# Substitutions in a minibinder against a *Faecalitalea cylindroides* protein

The target was a carboxymuconolactone decarboxylase-like domain-containing protein from *Faecalitalea cylindroides*.

Target sequence: MLTKVIYIDIDRKSYPMTFSLACLKHMDSIQMIASKVQKNQSISDSAEVIARMLSAMITSGCYYCNEMHLTNYKNSPAENGKIKPLSEEKILHFIPADEQSLKYVVQKIQLCVNVSNAKSINAVNSVNSKKKKKKR

Starting binder: SIIILYAEAALILIYLYQIKMAKEKAEEGDEEAEKIIKKRKKQIKEILKNMKKKNGLSEDDIVKMFKDYFEDIDEEDLEELKEILKELR

In silico complex, binder last:
């Protein structure tokens, strides 16, 4: 099984995201908050669901990149070769509350989940290796 | 209230993923996979009921919302969502 890392830009830094078994470990807590959203239609519980999903995926991505030494990339938040994951609390403070920012976050969550699919892995493997030469 | 819809949509996407992952094993007769599919469908149905009752969204509104929120949504996920909506009728 090949791990695909997705990146999300938060405060000008590119944080890695993966959807791993570690994310599933957090699903019980996410489902508890989700039940409160369903019953109470709470704005704050809804924000917490999104932030907890994102924090779990970023924490998983950071662990993978730190273990695999994949921390030296453009706009990496790494310090001393290690990426510190964003807590739920930091995400709640750093993500703007406007609709376009929320849409961006949810689209990254969707992409992260989708690349765990075997179909997404196969699409990556079909990369065209020939590149058209640019003229003069 | 828009953030409630974003949170519910994100939950449905995760549940649809878990159903997709379980379908191949369930077709092979795996009982645990069949239980996962049933549980996740039930959870999706509960969210969809809230969208219809508390947010006043029609089935077409819900499908449009997913297309708007997730520009590159997998057609397989959209078709599964539509099938679950039919089961709610």
């Amino acid at each position: 099984m090949l791990t695909k890392v997705i990146y999300i830009d938060i405060d000008r830094k590119s944080y890695p995201m993966t959807f791993s078994l570690a994310c599933l470990k957090h699903m019980d807590s996410i489902q508890m908050i989700a039940s409160k959203v369903q019953k109470n239609q709470s704005i704050s519980d809804s924000a917490e669901v999104i932030a907890r999903m994102l924090s779990a995926m970023i924490t998983s991505g950071c662990y993978y990149c730190n273990e695999m030494h994949l921390t030296n990339y453009k706009n990496s938040p790494a310090e001393n070769g290690k990426i510190k994951p964003l807590s739920e609390e930091k995400i709640l403070h750093f993500i703007p509350a406007d609709e376009q920012s929320l849409k961006y976050v949810v689209q990254k969550i969707q992409l992260c989940v989708n690349v765990s699919n075997a179909k997404s892995i196969n699409a990556v493997n079909s990369v065209n290796s020939k590149k058209k030469k640019k003229k003069r | 209230s828009i953030i409630i819809l974003y949170a519910e949509a994100a939950l449905i996407l995760i549940y649809l993923y878990q159903i997709k992952m379980a379908k191949e094993k369930a077709e092979e007769g795996d009982e645990e996979a069949e239980k996962i599919i049933k549980k996740r469908k039930k959870q999706i149905k509960e969210i969809l009921k809230n969208m219809k009752k508390k947010n006043g969204l029609s089935e077409d509104d819900i499908v449009k919302m997913f297309k708007d929120y997730f520009e590159d949504i997998d057609e397989e996920d959209l078709e599964e969502l539509k099938e679950i909506l039919k089961e709610l009728r």

All structures and binding changes here came from a model's prediction of each variant's interface, and none was measured.

## Step 1: A10G

A10G was computed to be unfavorable. Alanine in the binder's first helix had rested against target M53, whereas the glycine variant could not be placed reliably. Losing the methyl group probably cost both a nonpolar contact and some helix stability.

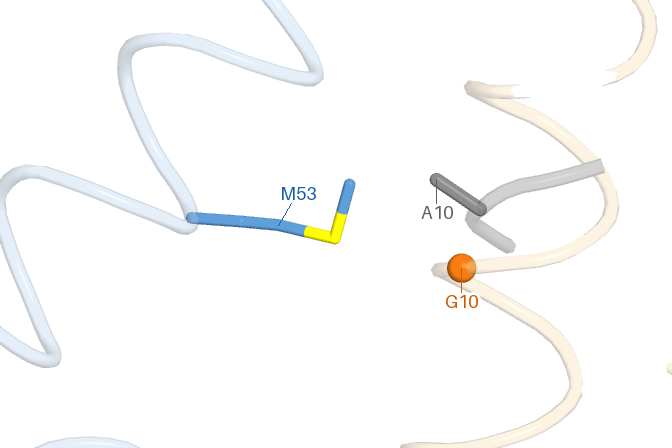
A10G beside target M53, with the old side chain in gray, the new one in orange and target residues in blue. Throughout, dashed lines are the polar contacts of just the one model drawn; the text follows the consensus of the predictions, so the two can differ.

## Step 2: L11M

L11M left the prediction about level and was not kept. Methionine preserved leucine's contacts with target A34, V49 and M53 and reached I30, while binder Y15 met target Q31. Either nonpolar side chain seemed to suit this patch.

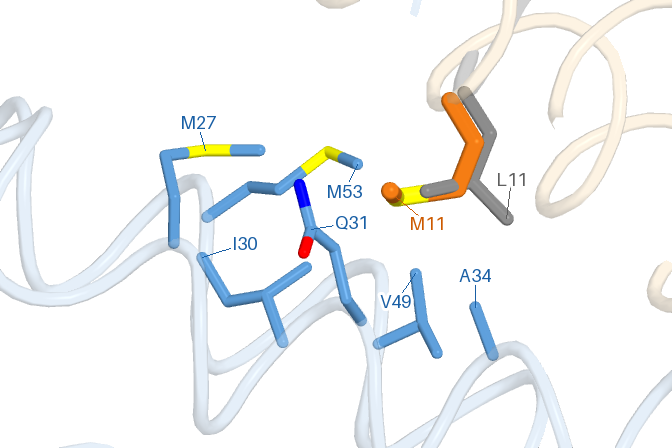
L11M with target I30, A34, V49 and M53.

## Step 3: Y6E

Y6E gave a poorer predicted binder. The tyrosine had lain across target E99, L102, K103 and V106; with glutamate, the binding mode became uncertain. A smaller, charged side chain would cover less of this surface and might repel E99.

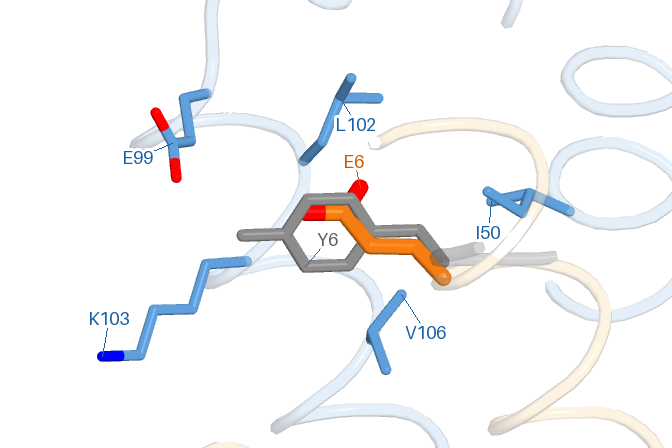
Y6E with target E99, L102, K103 and V106.

## Step 4: I2T+I3M

I2T+I3M came out roughly even in the prediction, so the starting design remained the running best. Threonine sat closer against target E99, and methionine kept isoleucine's contacts with target I43, S46, A47 and L102. Binder Y17 gained target N117, but binder L11 lost target A34 and V49.

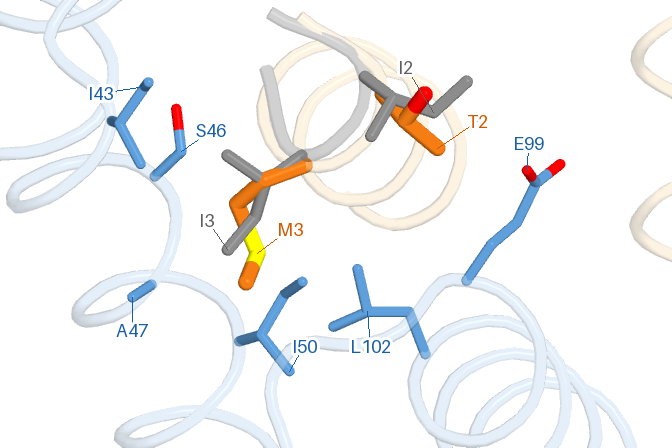
I2T+I3M with target I43, S46, A47, E99 and L102.

## Step 5: A7L+L11G

A7L+L11G came out behind in the prediction, with no dependable placement. Binder A7 had fitted against target S46, V49 and I50, and binder L11 against target A34, V49 and M53. Leucine may have crowded the first site, or glycine emptied the second.

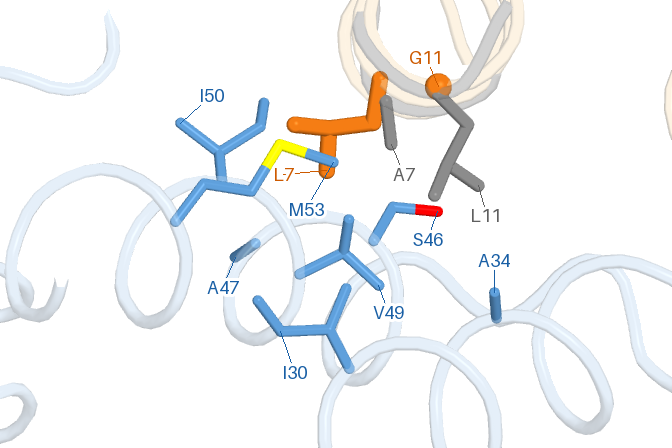
A7L+L11G laid onto the earlier design's pose, with target A34, S46, V49, I50 and M53.

## Step 6: I4L+L11G

I4L+L11G was also a poorer predicted binder, and its position on the target was unresolved. Binder I4 had touched target Q41 and S42. The loss of the nonpolar L11 side chain, shared with step 5, was a plausible cause, although L11G was never tried alone.

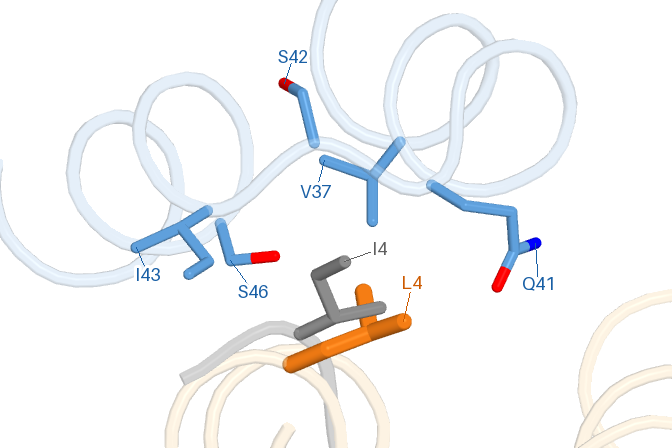
I4L, from I4L+L11G, with target Q41, S42 and I43.

## Step 7: I47R+K54R

I47R+K54R was computed to be about neutral and was dropped. In the binder's second helix, R47 kept the contact with target Q38 and added A34, while R54 stayed against target Q41. Binder N50 lost its hydrogen bond to the backbone of target Q38, perhaps offsetting any gain.

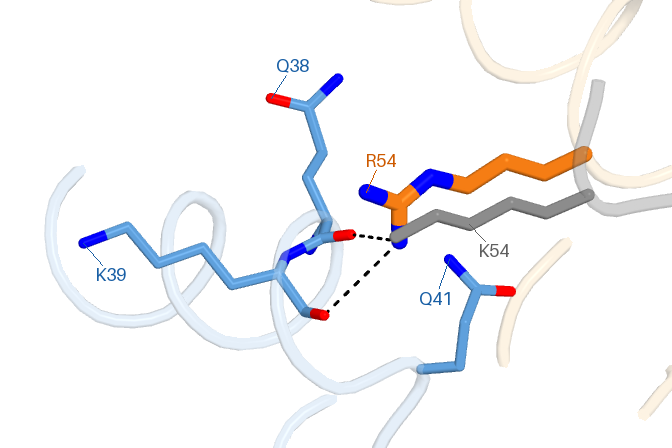
K54R, from I47R+K54R, with target Q38, K39 and Q41.

## Step 8: A10Y

A10Y fell behind the running best in the prediction. The model no longer settled on a complex, suggesting that the space alanine occupied against target M53 could not hold a ring. Together with step 1, this pointed to a narrow size preference.

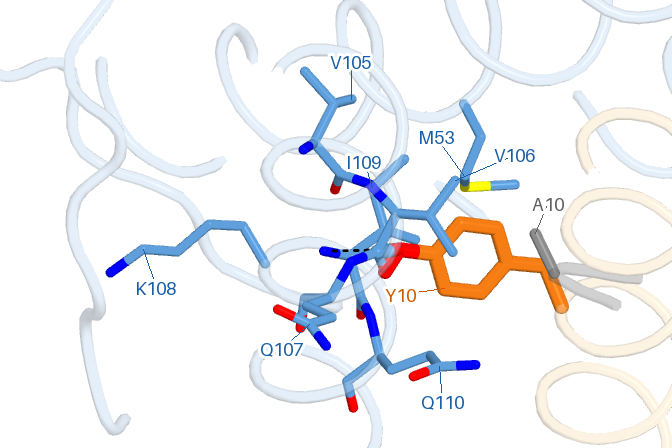
A10Y with target M53, V106, I109 and Q110.

## Step 9: I3V

I3V made little predicted difference and was not carried forward from this step. Valine, one carbon smaller, still reached target I43, S46, A47 and L102, and binder Y17 picked up target N117. The site appeared to accept nonpolar side chains of several sizes.

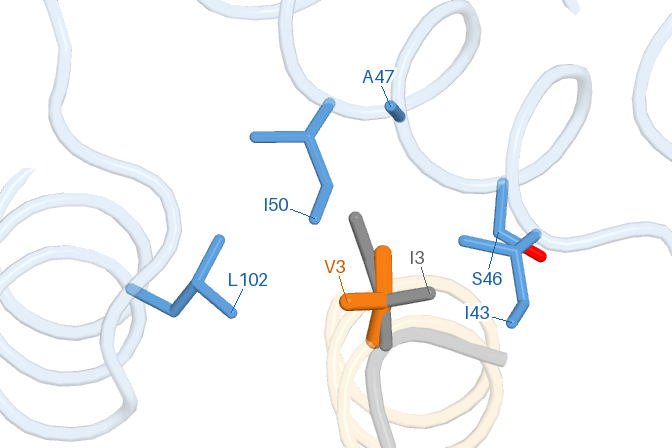
I3V with target I43, S46, A47 and L102.

## Step 10: I3M+I14K

I3M+I14K was computed to be unfavorable and yielded no trustworthy complex. Methionine at binder position 3 had been tolerated in step 4, so suspicion fell on I14K, though it was not isolated. It put a charge where isoleucine had met the nonpolar target residues M27 and M53.

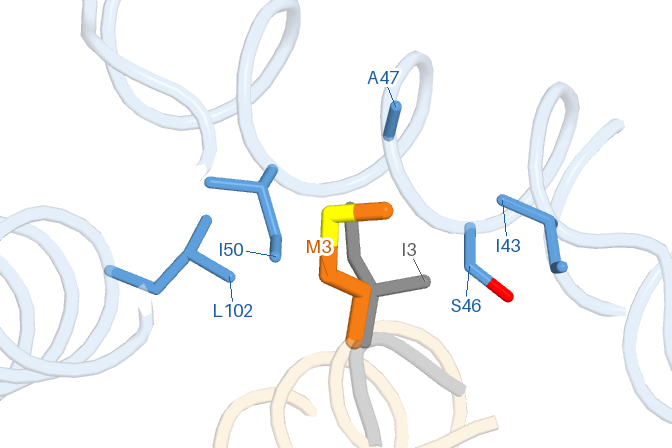
I3M, from I3M+I14K, laid onto the earlier design's pose with target I43, S46, A47 and L102.

## Step 11: D74F

D74F came out ahead in the prediction and became the running best. The aspartate, in a binder loop, had made no steady target contact. Phenylalanine only grazed target N114, and binder A7 lost target V49, so the contacts did not explain the gain.

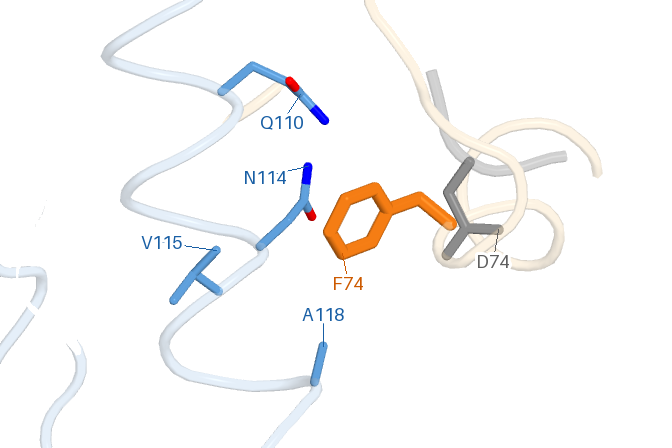
D74F with target Q110, N114, V115 and A118.

## Step 12: Y6W+R40H

Y6W+R40H was a poorer predicted binder than the D74F design. Tryptophan kept target K103 and V106 but lost tyrosine's contacts with E99 and L102, including a hydrogen bond to E99. Binder position 40 merely brushed target Q31 before and after. The fit of the ring was therefore the likelier, though unproven, cause.

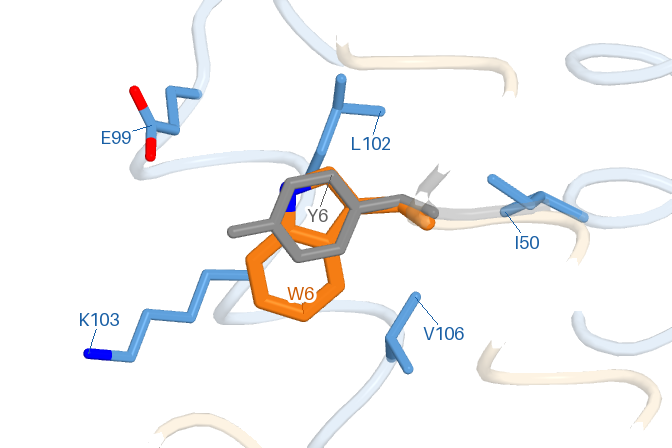
Y6W, from Y6W+R40H, with target E99, L102, K103 and V106.

## Step 13: I3V+K54Y

I3V+K54Y was computed to be favorable, and both substitutions joined D74F in the running best. Valine retained target I43, S46 and A47 but lost L102. Tyrosine took lysine's place against target Q41, and binder E8 gained a hydrogen bond to target Q38.

Because I3V had been neutral in the starting design, the ring, a broad partner for a glutamine side chain, may have helped. K54Y was not tried alone, however.

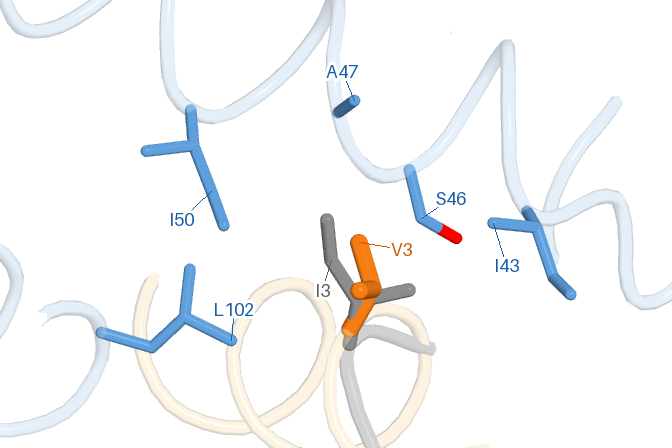
I3V, from I3V+K54Y, with target I43, S46, A47 and L102.

## Step 14: A10R+K39I

A10R+K39I came out far behind in the prediction, leaving no credible binding mode. Binder A10 had been tucked against target M53 and V106, whereas binder K39 had only skimmed target Q31. A long, charged arginine probably fitted poorly at position 10, consistent with step 8, but K39I could have contributed.

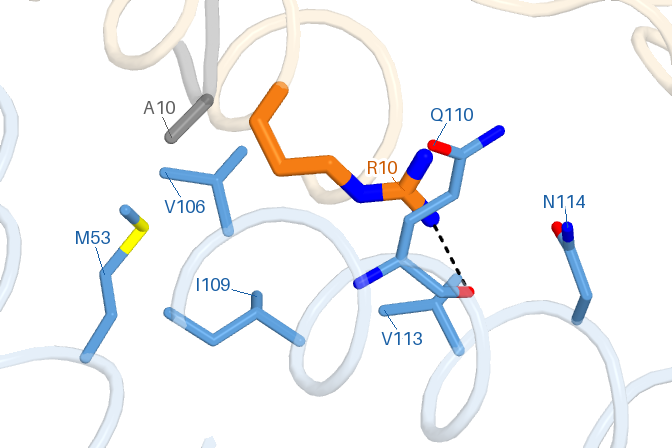
A10R, from A10R+K39I, with target M53, V106, I109 and Q110.

## Step 15: L13W

L13W gave a poorer predicted binder. Tryptophan lay against target Q110, as leucine had in the first helix, and binder F70 gained a contact with the same residue. The larger side chain found no new partner, but the contacts offered no clear reason for the decline.

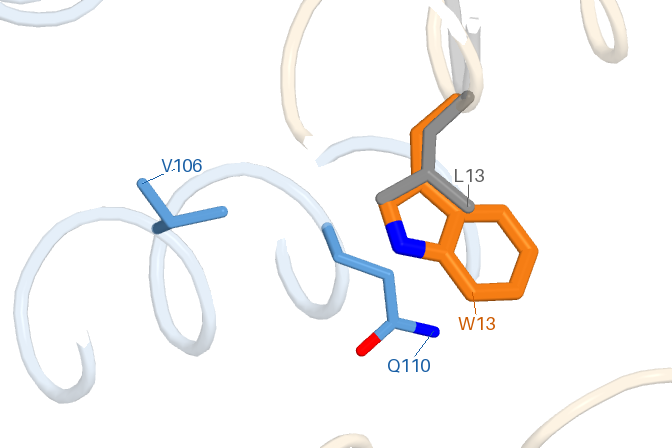
L13W with target V106 and Q110.

## Step 16: Y69K

Y69K was a better predicted binder and was added to the running best. In the binder's third helix, lysine gave up tyrosine's contact with target K103 and formed a salt bridge with target E99. Its backbone hydrogen bond to target Q107 persisted. Pairing opposite charges plausibly accounted for the gain.

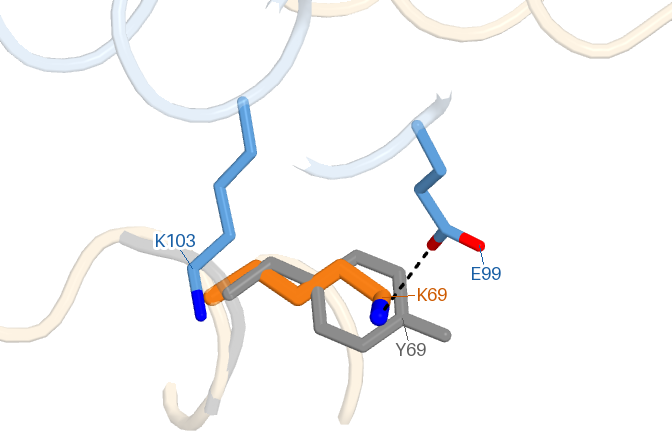
Y69K with target E99 and K103.

## Step 17: I14N

I14N was computed to be unfavorable. Asparagine scarcely reached target M27 and M53, which isoleucine had covered. Binder A10 also lost target M53, and binder E8 and N50 each lost a hydrogen bond to target Q38, although binder Y17 gained target N117. As step 10 had suggested, the methionines seemed to need a nonpolar partner.

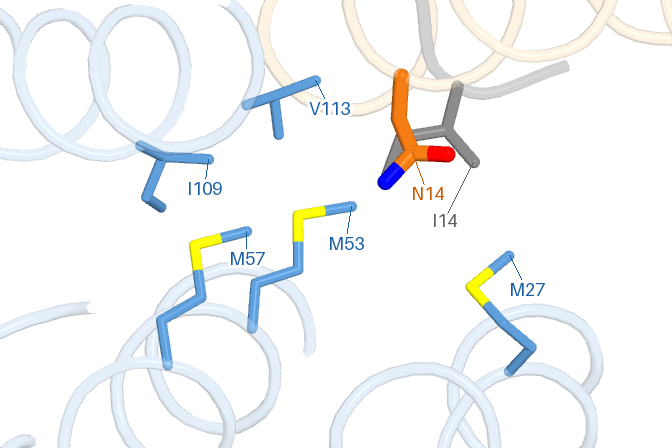
I14N with target M27, M53 and M57.

## Step 18: L13W

L13W, now in the design carrying Y69K, again came out behind in the prediction. Position 13 still met target Q110. Binder K20 gained a hydrogen bond to target N114, and binder F74 reached target Q110 and L111. However, binder K69 lost its bonds to target E99 and Q107, and binder E46 left target Q38. The bulky ring may have shifted the interface.

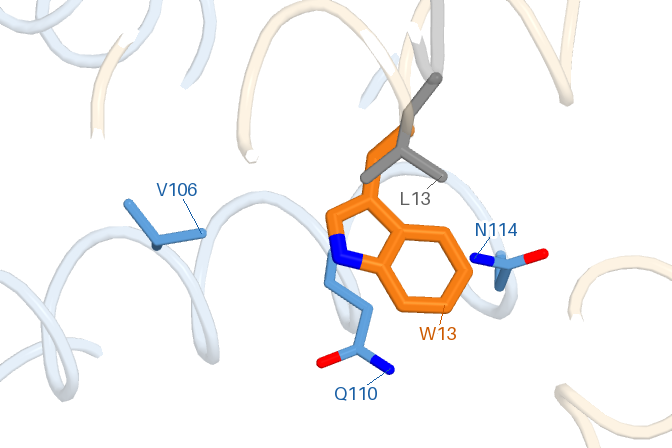
L13W with target V106, Q110 and N114.

## What the predictions favored

The overall best design came from step 16 and carried I3V+K54Y+Y69K+D74F. It was a far better predicted binder than the start, with a confidently modelled interface.

Final binder: SIVILYAEAALILIYLYQIKMAKEKAEEGDEEAEKIIKKRKKQIKEILKNMKKYNGLSEDDIVKMFKDKFEDIFEEDLEELKEILKELR

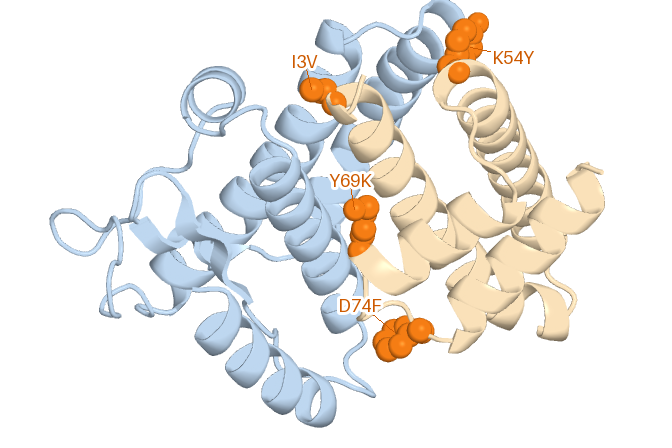
The final complex, with the target in pale blue, the binder in pale orange and side chains that differ from the start as orange spheres.

The binder's first helix carried most of the interface, and the predictions favored a closely fitted nonpolar face on it. That meant alanine at position 10 against target M53 and V106, isoleucine at 14 against target M27 and M53, and leucine or methionine at 11 against target A34, V49 and M53. Position 3 accepted isoleucine, valine or methionine. Tyrosine suited position 6, covering target L102, K103 and V106 while hydrogen bonding to E99, and leucine was preferred to tryptophan at 13.

The gains arose around this core: lysine at binder position 69 opposite target E99, phenylalanine at 74 near target N114 and, less certainly, tyrosine at 54 against target Q41.

The predictions disfavored glycine or bulk at binder position 10, a polar side chain at 14, glutamate at 6 and tryptophan at 13. On the weaker evidence of paired substitutions, they also argued against tryptophan at 6, leucine at 7 and glycine at 11.